# Nanobody mutations against cichlid S100 beta

The target was S100 calcium binding protein, beta (neural), from Cichlidae.

Target sequence: MMTDLETSMATIIAVFQKYSEREGDKHKLKKGELKDLLHDELPDLMASVNDQAALDSLMESLDTDGDAECNFQEFMAFIATVTVCCHEFFKDEHE

Starting nanobody, numbered sequentially along the chain: QVQLQESGGGLVQAGGSLRLSCAASGNTEGIHAMGWYRQAPGKEREFVAAILYGVLTMYADSVKGRFTISRDNAKNTVYLQMNSLKPEDTAVYYCASIVQGYWGQGTQVTVSS

Modelled complex:
């Protein structure tokens, strides 16, 4: 029996793997796989990103080891950053 | 250490526009989420807008459609374009690095009716 937090963590891992398993290194996200993940799984956040140049810029920002792919650690850092920003928005609604 | 310097505040009539700038200096590696907050006299500081990774944006409902946040990565500068300003927008505006908690000194925006 998994708690809500444990389920949430497992879901994050499963979502990453769903897209990383498509081609090449099955443990990293290529640019196209990352694009698909962000578009399909985070559509509200991605509503302002309308072109390839913006997506290329985001991928460059996430790619800390310079291999033009996004590993799980980089993906988790991104998710954490987005979550902190969303939490700031939530705090203002309740104050 | 990181230093944030706001500029562009001032007095403007309702319906007018201002552009705020936030220049970051120092070791900015790892700073991916920058934002603007504002504080009116006698009120708590409130979130206005954020930009993540230079491309992803979030806005408070009270400013959606009127304010636009952007970043010039080459200059380490974040902007807040404020259009259709209202007297309710009068406040000190602060630039911040949201995750790390660095803050600028604030810049006054005053909108007269």
């Amino acid at each position: 029996m998994m708690t809500d937090l444990e389920t949430s963590m497992a879901t994050i891992i499963a979502v990453f793997q769903k897209y990383s398993e498509r081609e090449g290194d099955k443990h990293k996200l290529k640019k196209g796989e990352l694009k698909d993940l962000l578009h399909d799984e985070l559509p509200d956040l991605m509503a302002s990103v309308n072109d390839q140049a913006a997506l290329d810029s985001l991928m460059e920002s996430l790619d800390t080891d310079g291999d033009a792919e996004c590993n799980f650690q980089e993906f988790m850092a991104f998710i954490a950053t987005v979550t902190v920003c969303c939490h700031e928005f939530f705090k203002d609604e309740h104050e | 250490q990181v230093q944030l310097q706001e500029s562009g505040g001032g007095l403007v009539q309702a319906g007018g526009s201002l552009r705020l700038s936030c220049a970051a200096s120092g070791n900015t590696e790892g700073i991916h989420a920058m934002g603007w907050y504002r504080q009116a006299p006698g009120k708590e500081r409130e979130f206005v807008a954020a930009i993540l990774y230079g491309v992803l944006t979030m806005y408070a409902d009270s400013v959606k459609g009127r304010f636009t946040i952007s970043r010039d990565n080459a200059k380490n500068t974040v902007y807040l374009q404020m259009n259709s300003l209202k007297p309710e927008d009068t406040a000190v505006y602060y630039c911040a690095s949201i995750v790390q908690g660095y803050w600028g000194q604030g810049t006054q925006v005053t909108v007269s009716s």

All structures and binding effects here are model predictions, and experiments might show otherwise.

## M58W

Met58, in the binder's CDR2, lay against the target's Cys85 and Cys86. The design with M58W was predicted to bind far more weakly than the parent sequence. Tryptophan met the target's Leu45 and Phe89 instead, and binder Phe47 lost its backbone hydrogen bond to target Asp92. The rigid indole was probably too bulky for this space.

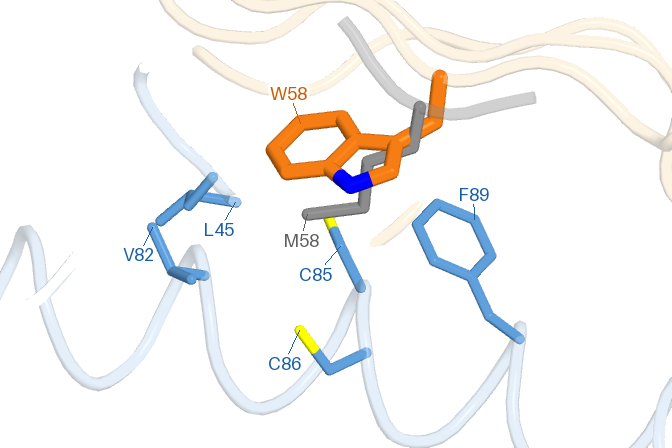
M58W, with the old side chain gray, the new one orange, and target residues including Leu45, Cys85, Cys86 and Phe89 blue. Here and below, any dashes link polar atoms that lie close in one sampled model; the text counts only contacts that most of the models share.

## Y53R

Tyr53 of CDR2 rested on the target's Leu58, Ser61, Leu62, Phe78 and Thr81. Swapping in arginine gave a weaker predicted binder. It hydrogen-bonded to Ser61 but gave up Phe78 and Thr81, suggesting that polar bonds could not replace the ring's packing.

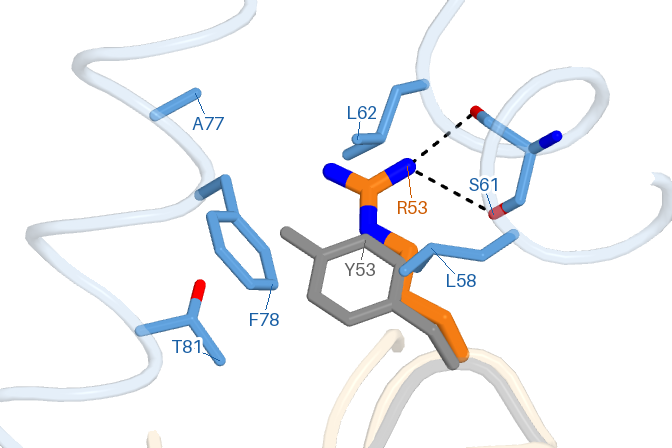
Y53R beside target Leu58, Ser61, Leu62, Phe78 and Thr81.

## L56P

Leu56, also in CDR2, touched the target's Leu45 and Phe78. L56P was computed to be strongly unfavorable for binding. No reliable pose emerged; proline may have both distorted the loop and withdrawn a hydrophobic anchor.

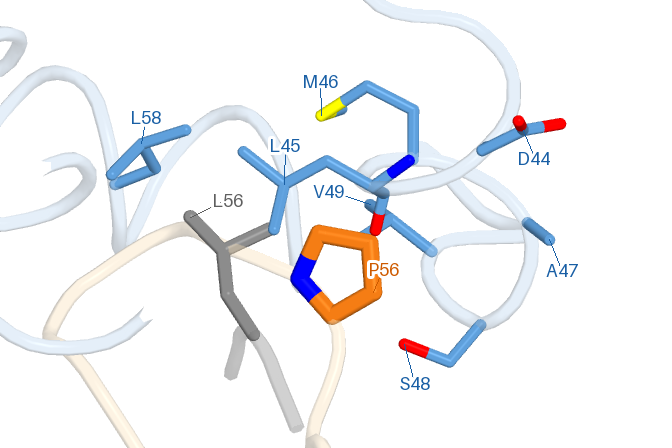
L56P laid onto the parent's pose, near target Leu45, Ser48, Val49 and Leu58.

## Y59V

Tyr59 of CDR2 only grazed the target's Phe89. With Y59V, modelled target engagement improved, and this design became the parent sequence. Valine made equally marginal contact, so the contacts at this position did not explain the gain.

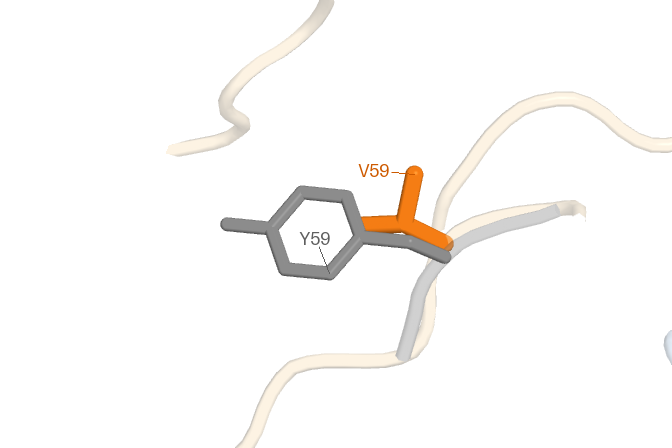
Y59V, with no target residue close enough to draw.

## Y53E

Glutamate replaced the binder's Tyr53, whose ring lay among the target's Leu58, Ser61, Leu62, Phe78 and Thr81. The mutation produced weaker predicted binding. Glutamate hydrogen-bonded to Ser61 and lost Thr81. Like arginine, it brought a charge to a largely nonpolar patch, probably at a cost in desolvation.

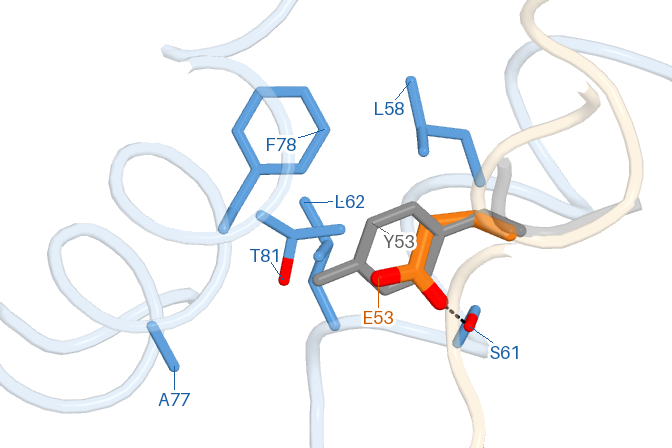
Y53E beside target Leu58, Ser61, Leu62, Phe78 and Thr81.

## L52Y

Leu52 of CDR2 sat against the target's Thr81, Val82 and Cys85. The binder with L52Y was predicted to fall far short of the parent sequence. Tyrosine lost Thr81, while binder Leu56 left target Leu58 and binder Thr57 lost a backbone hydrogen bond to target Ser48. The larger residue seemed to have displaced the loop.

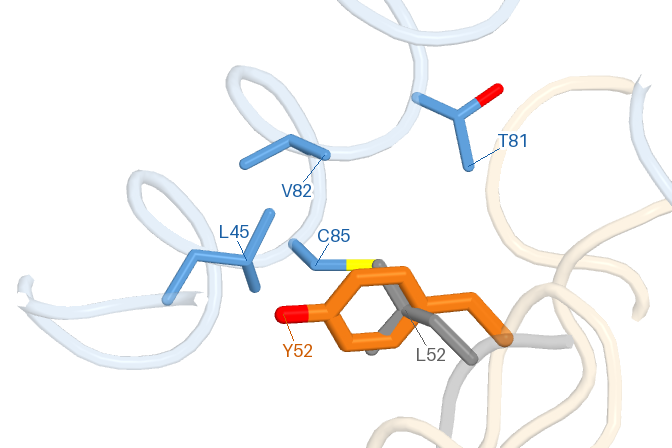
L52Y beside target Leu45, Thr81, Val82 and Cys85.

## Y53S

The binder's Tyr53, which spanned the target's patch around Leu58 and Phe78, was changed to serine. This swap left a much weaker binder in the prediction, with no dependable pose. Serine was presumably too short and polar to cover the patch.

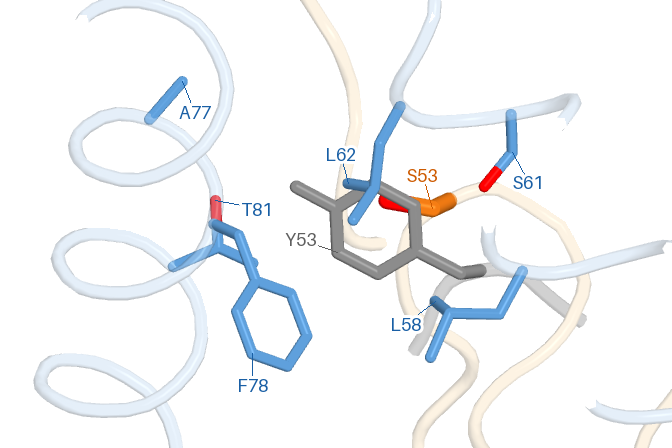
Y53S beside target Leu58, Leu62, Phe78 and Thr81.

## L56M

In the current parent sequence, binder Leu56 contacted the target's Leu45, Val49, Leu58 and Phe78. L56M had essentially no computed effect on binding, and leucine was kept. Methionine reached the same partners, although binder Val55 slipped off target Leu58. A flexible hydrophobic chain of similar size apparently served equally well.

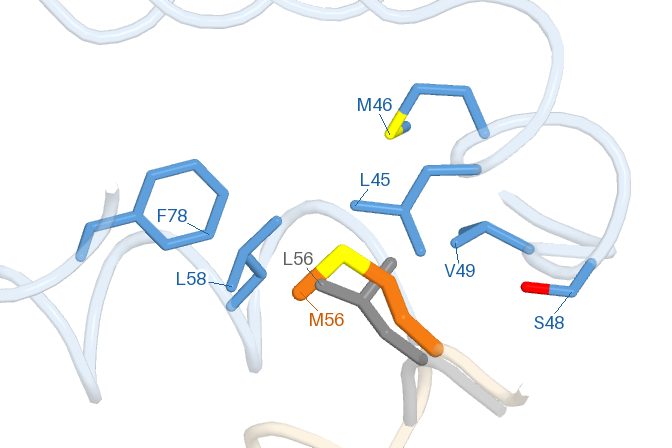
L56M among target Leu45, Val49, Leu58 and Phe78.

## Y53I

Isoleucine took the place of binder Tyr53 against the target's Leu58, Ser61, Leu62, Phe78 and Thr81. Predicted engagement was greatly reduced, and the complex could not be modelled with confidence. Hydrophobicity alone seemed insufficient: this beta-branched residue lacked the reach that even arginine and glutamate had offered.

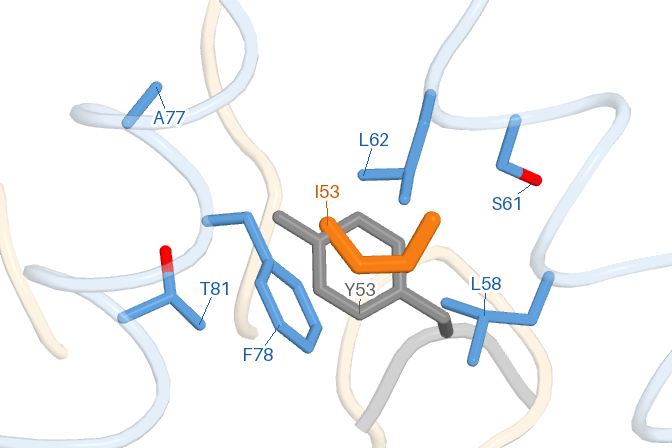
Y53I beside target Leu58, Leu62, Phe78 and Thr81.

## E29S

Glu29, in CDR1, had no persistent contact with the target. E29S left predicted binding about the same and was not carried forward. Serine made no lasting contact either, as expected for a position outside the interface.

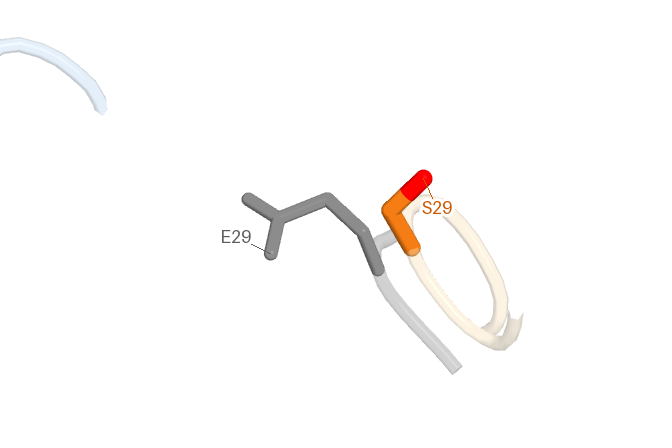
E29S, with no target residue near enough to show.

## I98V

Ile98 of CDR3 leaned on the target's Cys85. The binder with I98V was predicted to match the parent sequence, which stayed unchanged. Valine still reached Cys85, so isoleucine's extra carbon probably contributed little.

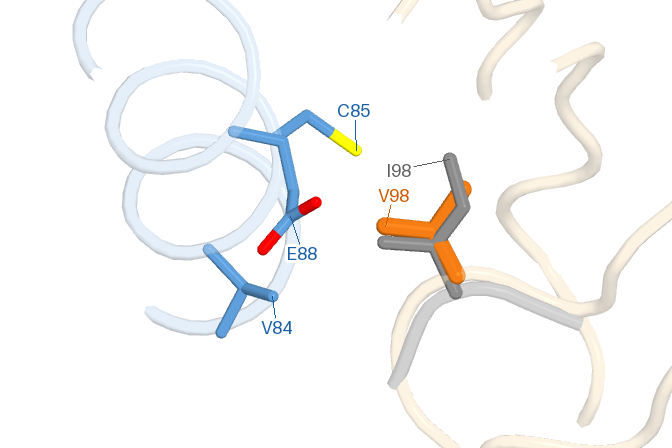
I98V beside target Val84, Cys85 and Glu88.

## L56F

Binder Leu56, nestled among the target's Leu45, Val49, Leu58 and Phe78, was changed to phenylalanine. The swap gave a stronger predicted binder, which became the parent sequence and also carried Y59V. The ring kept those partners and added target Leu55, while binder Val55 gained target Val49. Fuller occupation of the hydrophobic pocket likely outweighed a new approach between like charges, binder Glu46 and target Asp92.

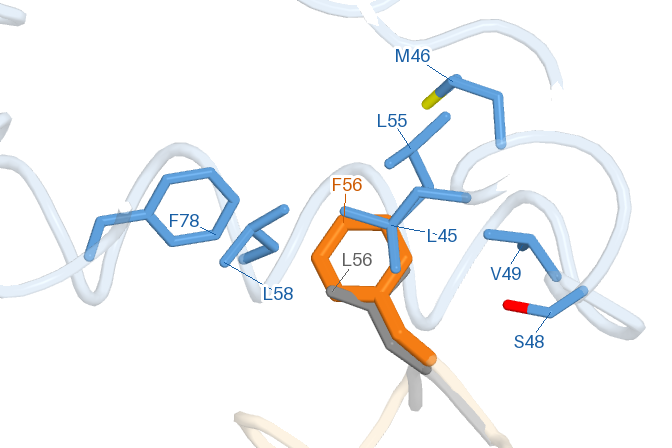
L56F among target Leu45, Val49, Leu55, Leu58 and Phe78.

## V99F

Val99 of CDR3 touched the target's Thr81 and Val84. V99F was unfavorable for modelled binding. Phenylalanine additionally reached target Ala80, but binder Phe47 shifted its packing from target Glu88 to Asp92. The extra bulk may have nudged the nanobody out of position.

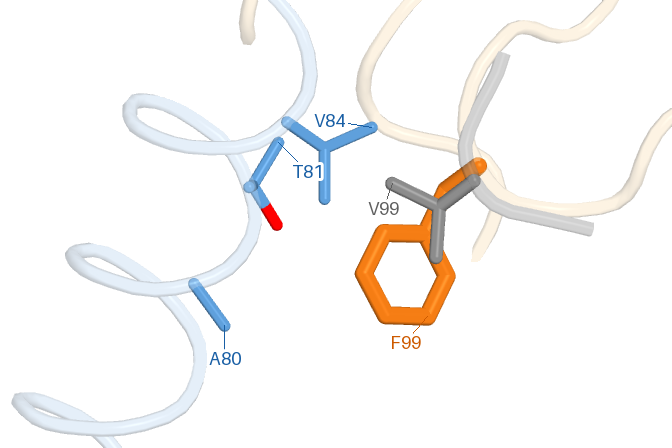
V99F beside target Ala80, Thr81 and Val84.

## Y53F

Binder Tyr53 now contacted the target's Leu58, Leu62, Phe78 and Thr81. With Y53F, computed engagement was comparable to that of the parent sequence, and tyrosine was retained. Phenylalanine held all these partners except Leu62. Alongside the other substitutions here, this suggested that the aromatic ring mattered and the hydroxyl was dispensable.

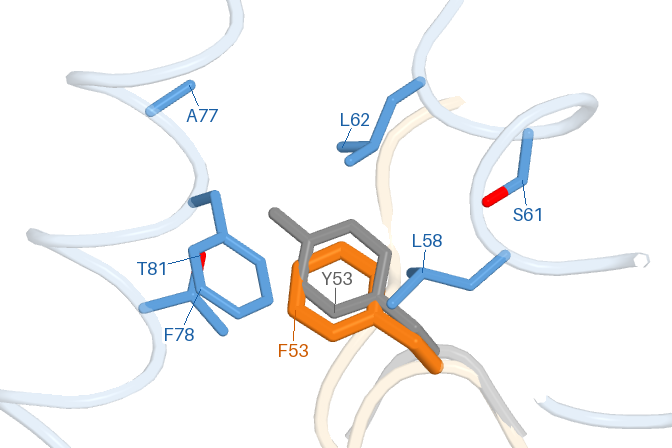
Y53F beside target Leu58, Leu62, Phe78 and Thr81.

## F56Y

Binder Phe56 filled the pocket lined by the target's Leu45, Val49, Leu55, Leu58 and Phe78. F56Y produced much weaker predicted binding. Tyrosine lost Leu55, and binder Thr57 lost a backbone hydrogen bond to target Ser48. A hydroxyl, optional at position 53, probably found neither room nor a polar partner here.

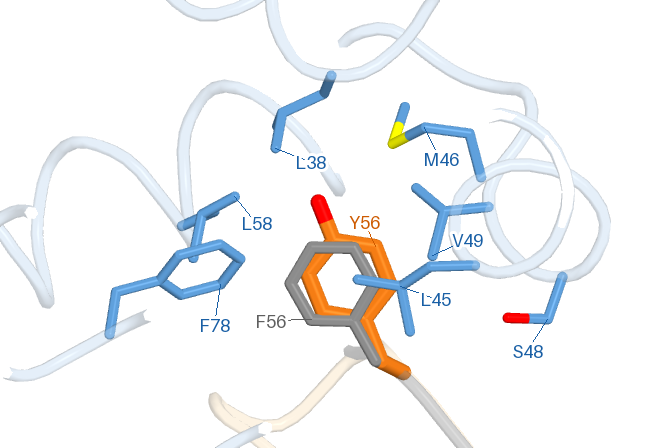
F56Y among target Leu38, Leu45, Val49, Leu58 and Phe78.

## M58V

Binder Met58 by now lay along the target's Cys85, Cys86 and Phe89. The design with M58V was predicted to underperform the parent sequence. Valine kept only Phe89. Since tryptophan had also lost the cysteines, methionine's slender, flexible chain appeared well suited to reaching them.

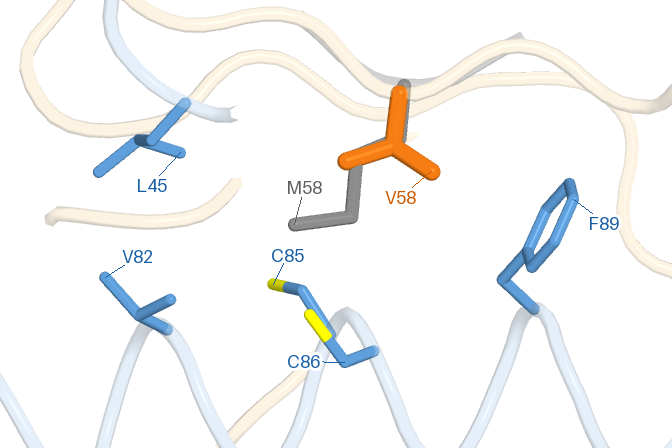
M58V beside target Cys85, Cys86 and Phe89.

## F56N

Asparagine replaced binder Phe56 in the target's pocket of Leu45, Val49, Leu55, Leu58 and Phe78. The nanobody ended up a far weaker predicted binder. Asparagine touched target Met46 and hydrogen-bonded to Ser48 and the Leu45 backbone, but the ring's packing was gone. Those bonds evidently could not make up for a vacated hydrophobic pocket.

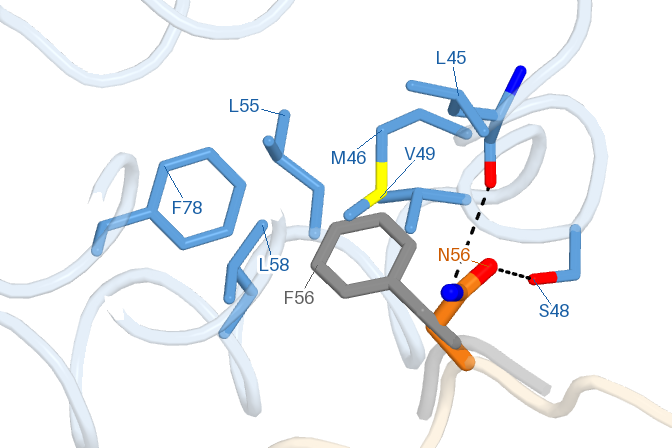
F56N near target Leu45, Met46, Ser48, Leu58 and Phe78.

## T57P

Thr57 of CDR2 formed hydrogen bonds with the target's Ser48, involving the backbones of both residues. T57P was computed to be unfavorable for binding. Proline merely rested against Ser48. Having neither an amide hydrogen nor a hydroxyl, it could not donate a hydrogen bond, which likely accounted for the decline.

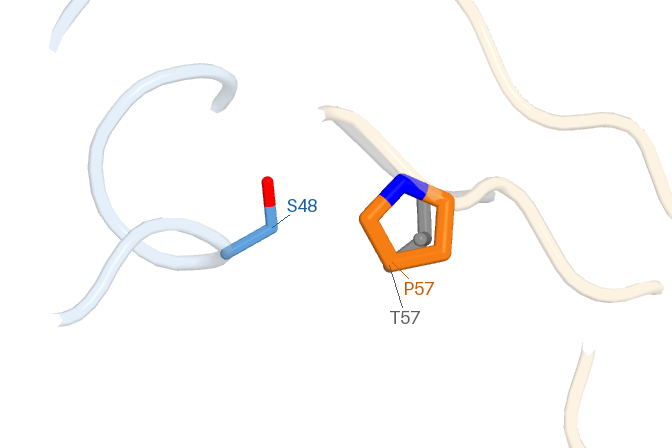
T57P beside target Ser48.

## V99H

Histidine was placed at binder position 99, where valine met the target's Thr81 and Val84. Predicted engagement was reduced relative to the parent sequence. Histidine kept only Val84, although binder Tyr53 gained a hydrogen bond to Thr81. Binder Phe47 again moved from target Glu88 to Asp92, suggesting that either ring at position 99 disturbed the fit.

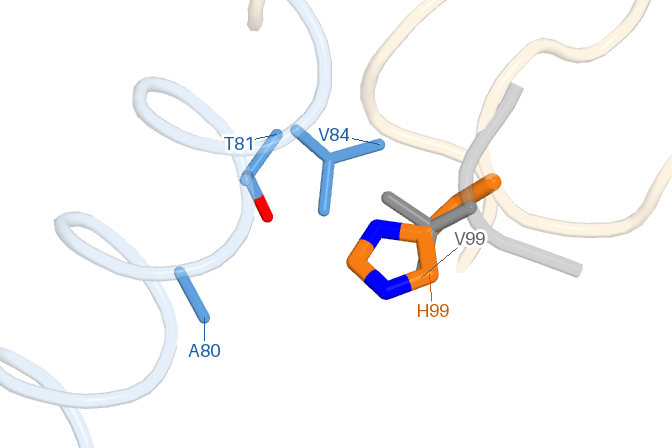
V99H beside target Ala80, Thr81 and Val84.

## The final design and the target's preferences

The best design carried L56F and Y59V. It was predicted to bind better than the starting nanobody, with moderate confidence in the modelled interface.

Final sequence: QVQLQESGGGLVQAGGSLRLSCAASGNTEGIHAMGWYRQAPGKEREFVAAILYGVFTMVADSVKGRFTISRDNAKNTVYLQMNSLKPEDTAVYYCASIVQGYWGQGTQVTVSS

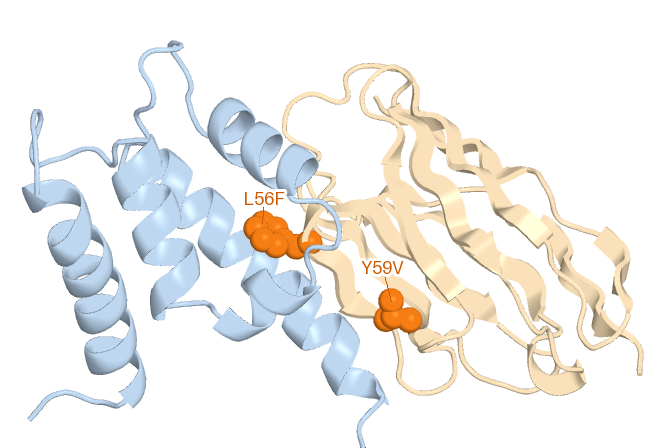
The final complex, with the target pale blue, the binder pale orange and the mutated side chains as orange spheres.

The predictions favored an interface carried by CDR2, with nonpolar side chains fitted to the target's helices. Binder position 56 did best with phenylalanine in the pocket around target Leu45 and Phe78, with leucine and methionine serviceable. Position 53 needed an aromatic ring, tyrosine or phenylalanine, against target Leu58, Phe78 and Thr81. Leu52 and Met58 suited the surface around target Cys85, and Thr57 supplied hydrogen bonds to target Ser48. Valine was preferred to tyrosine at position 59, for reasons that remained unclear.

In CDR3, the predictions favored compact aliphatic residues: isoleucine or valine at 98, and valine at 99. Framework Tyr37 and Phe47 engaged the target around Glu88 and Phe89, but were never varied.

The models disfavored proline at binder positions 56 and 57, polar groups at 56, and charged or short side chains at 53. They also disfavored the bulkier rings tried at 52, 58 and 99, and shortening Met58 to valine. New hydrogen bonds did not compensate for lost hydrophobic packing in these predictions.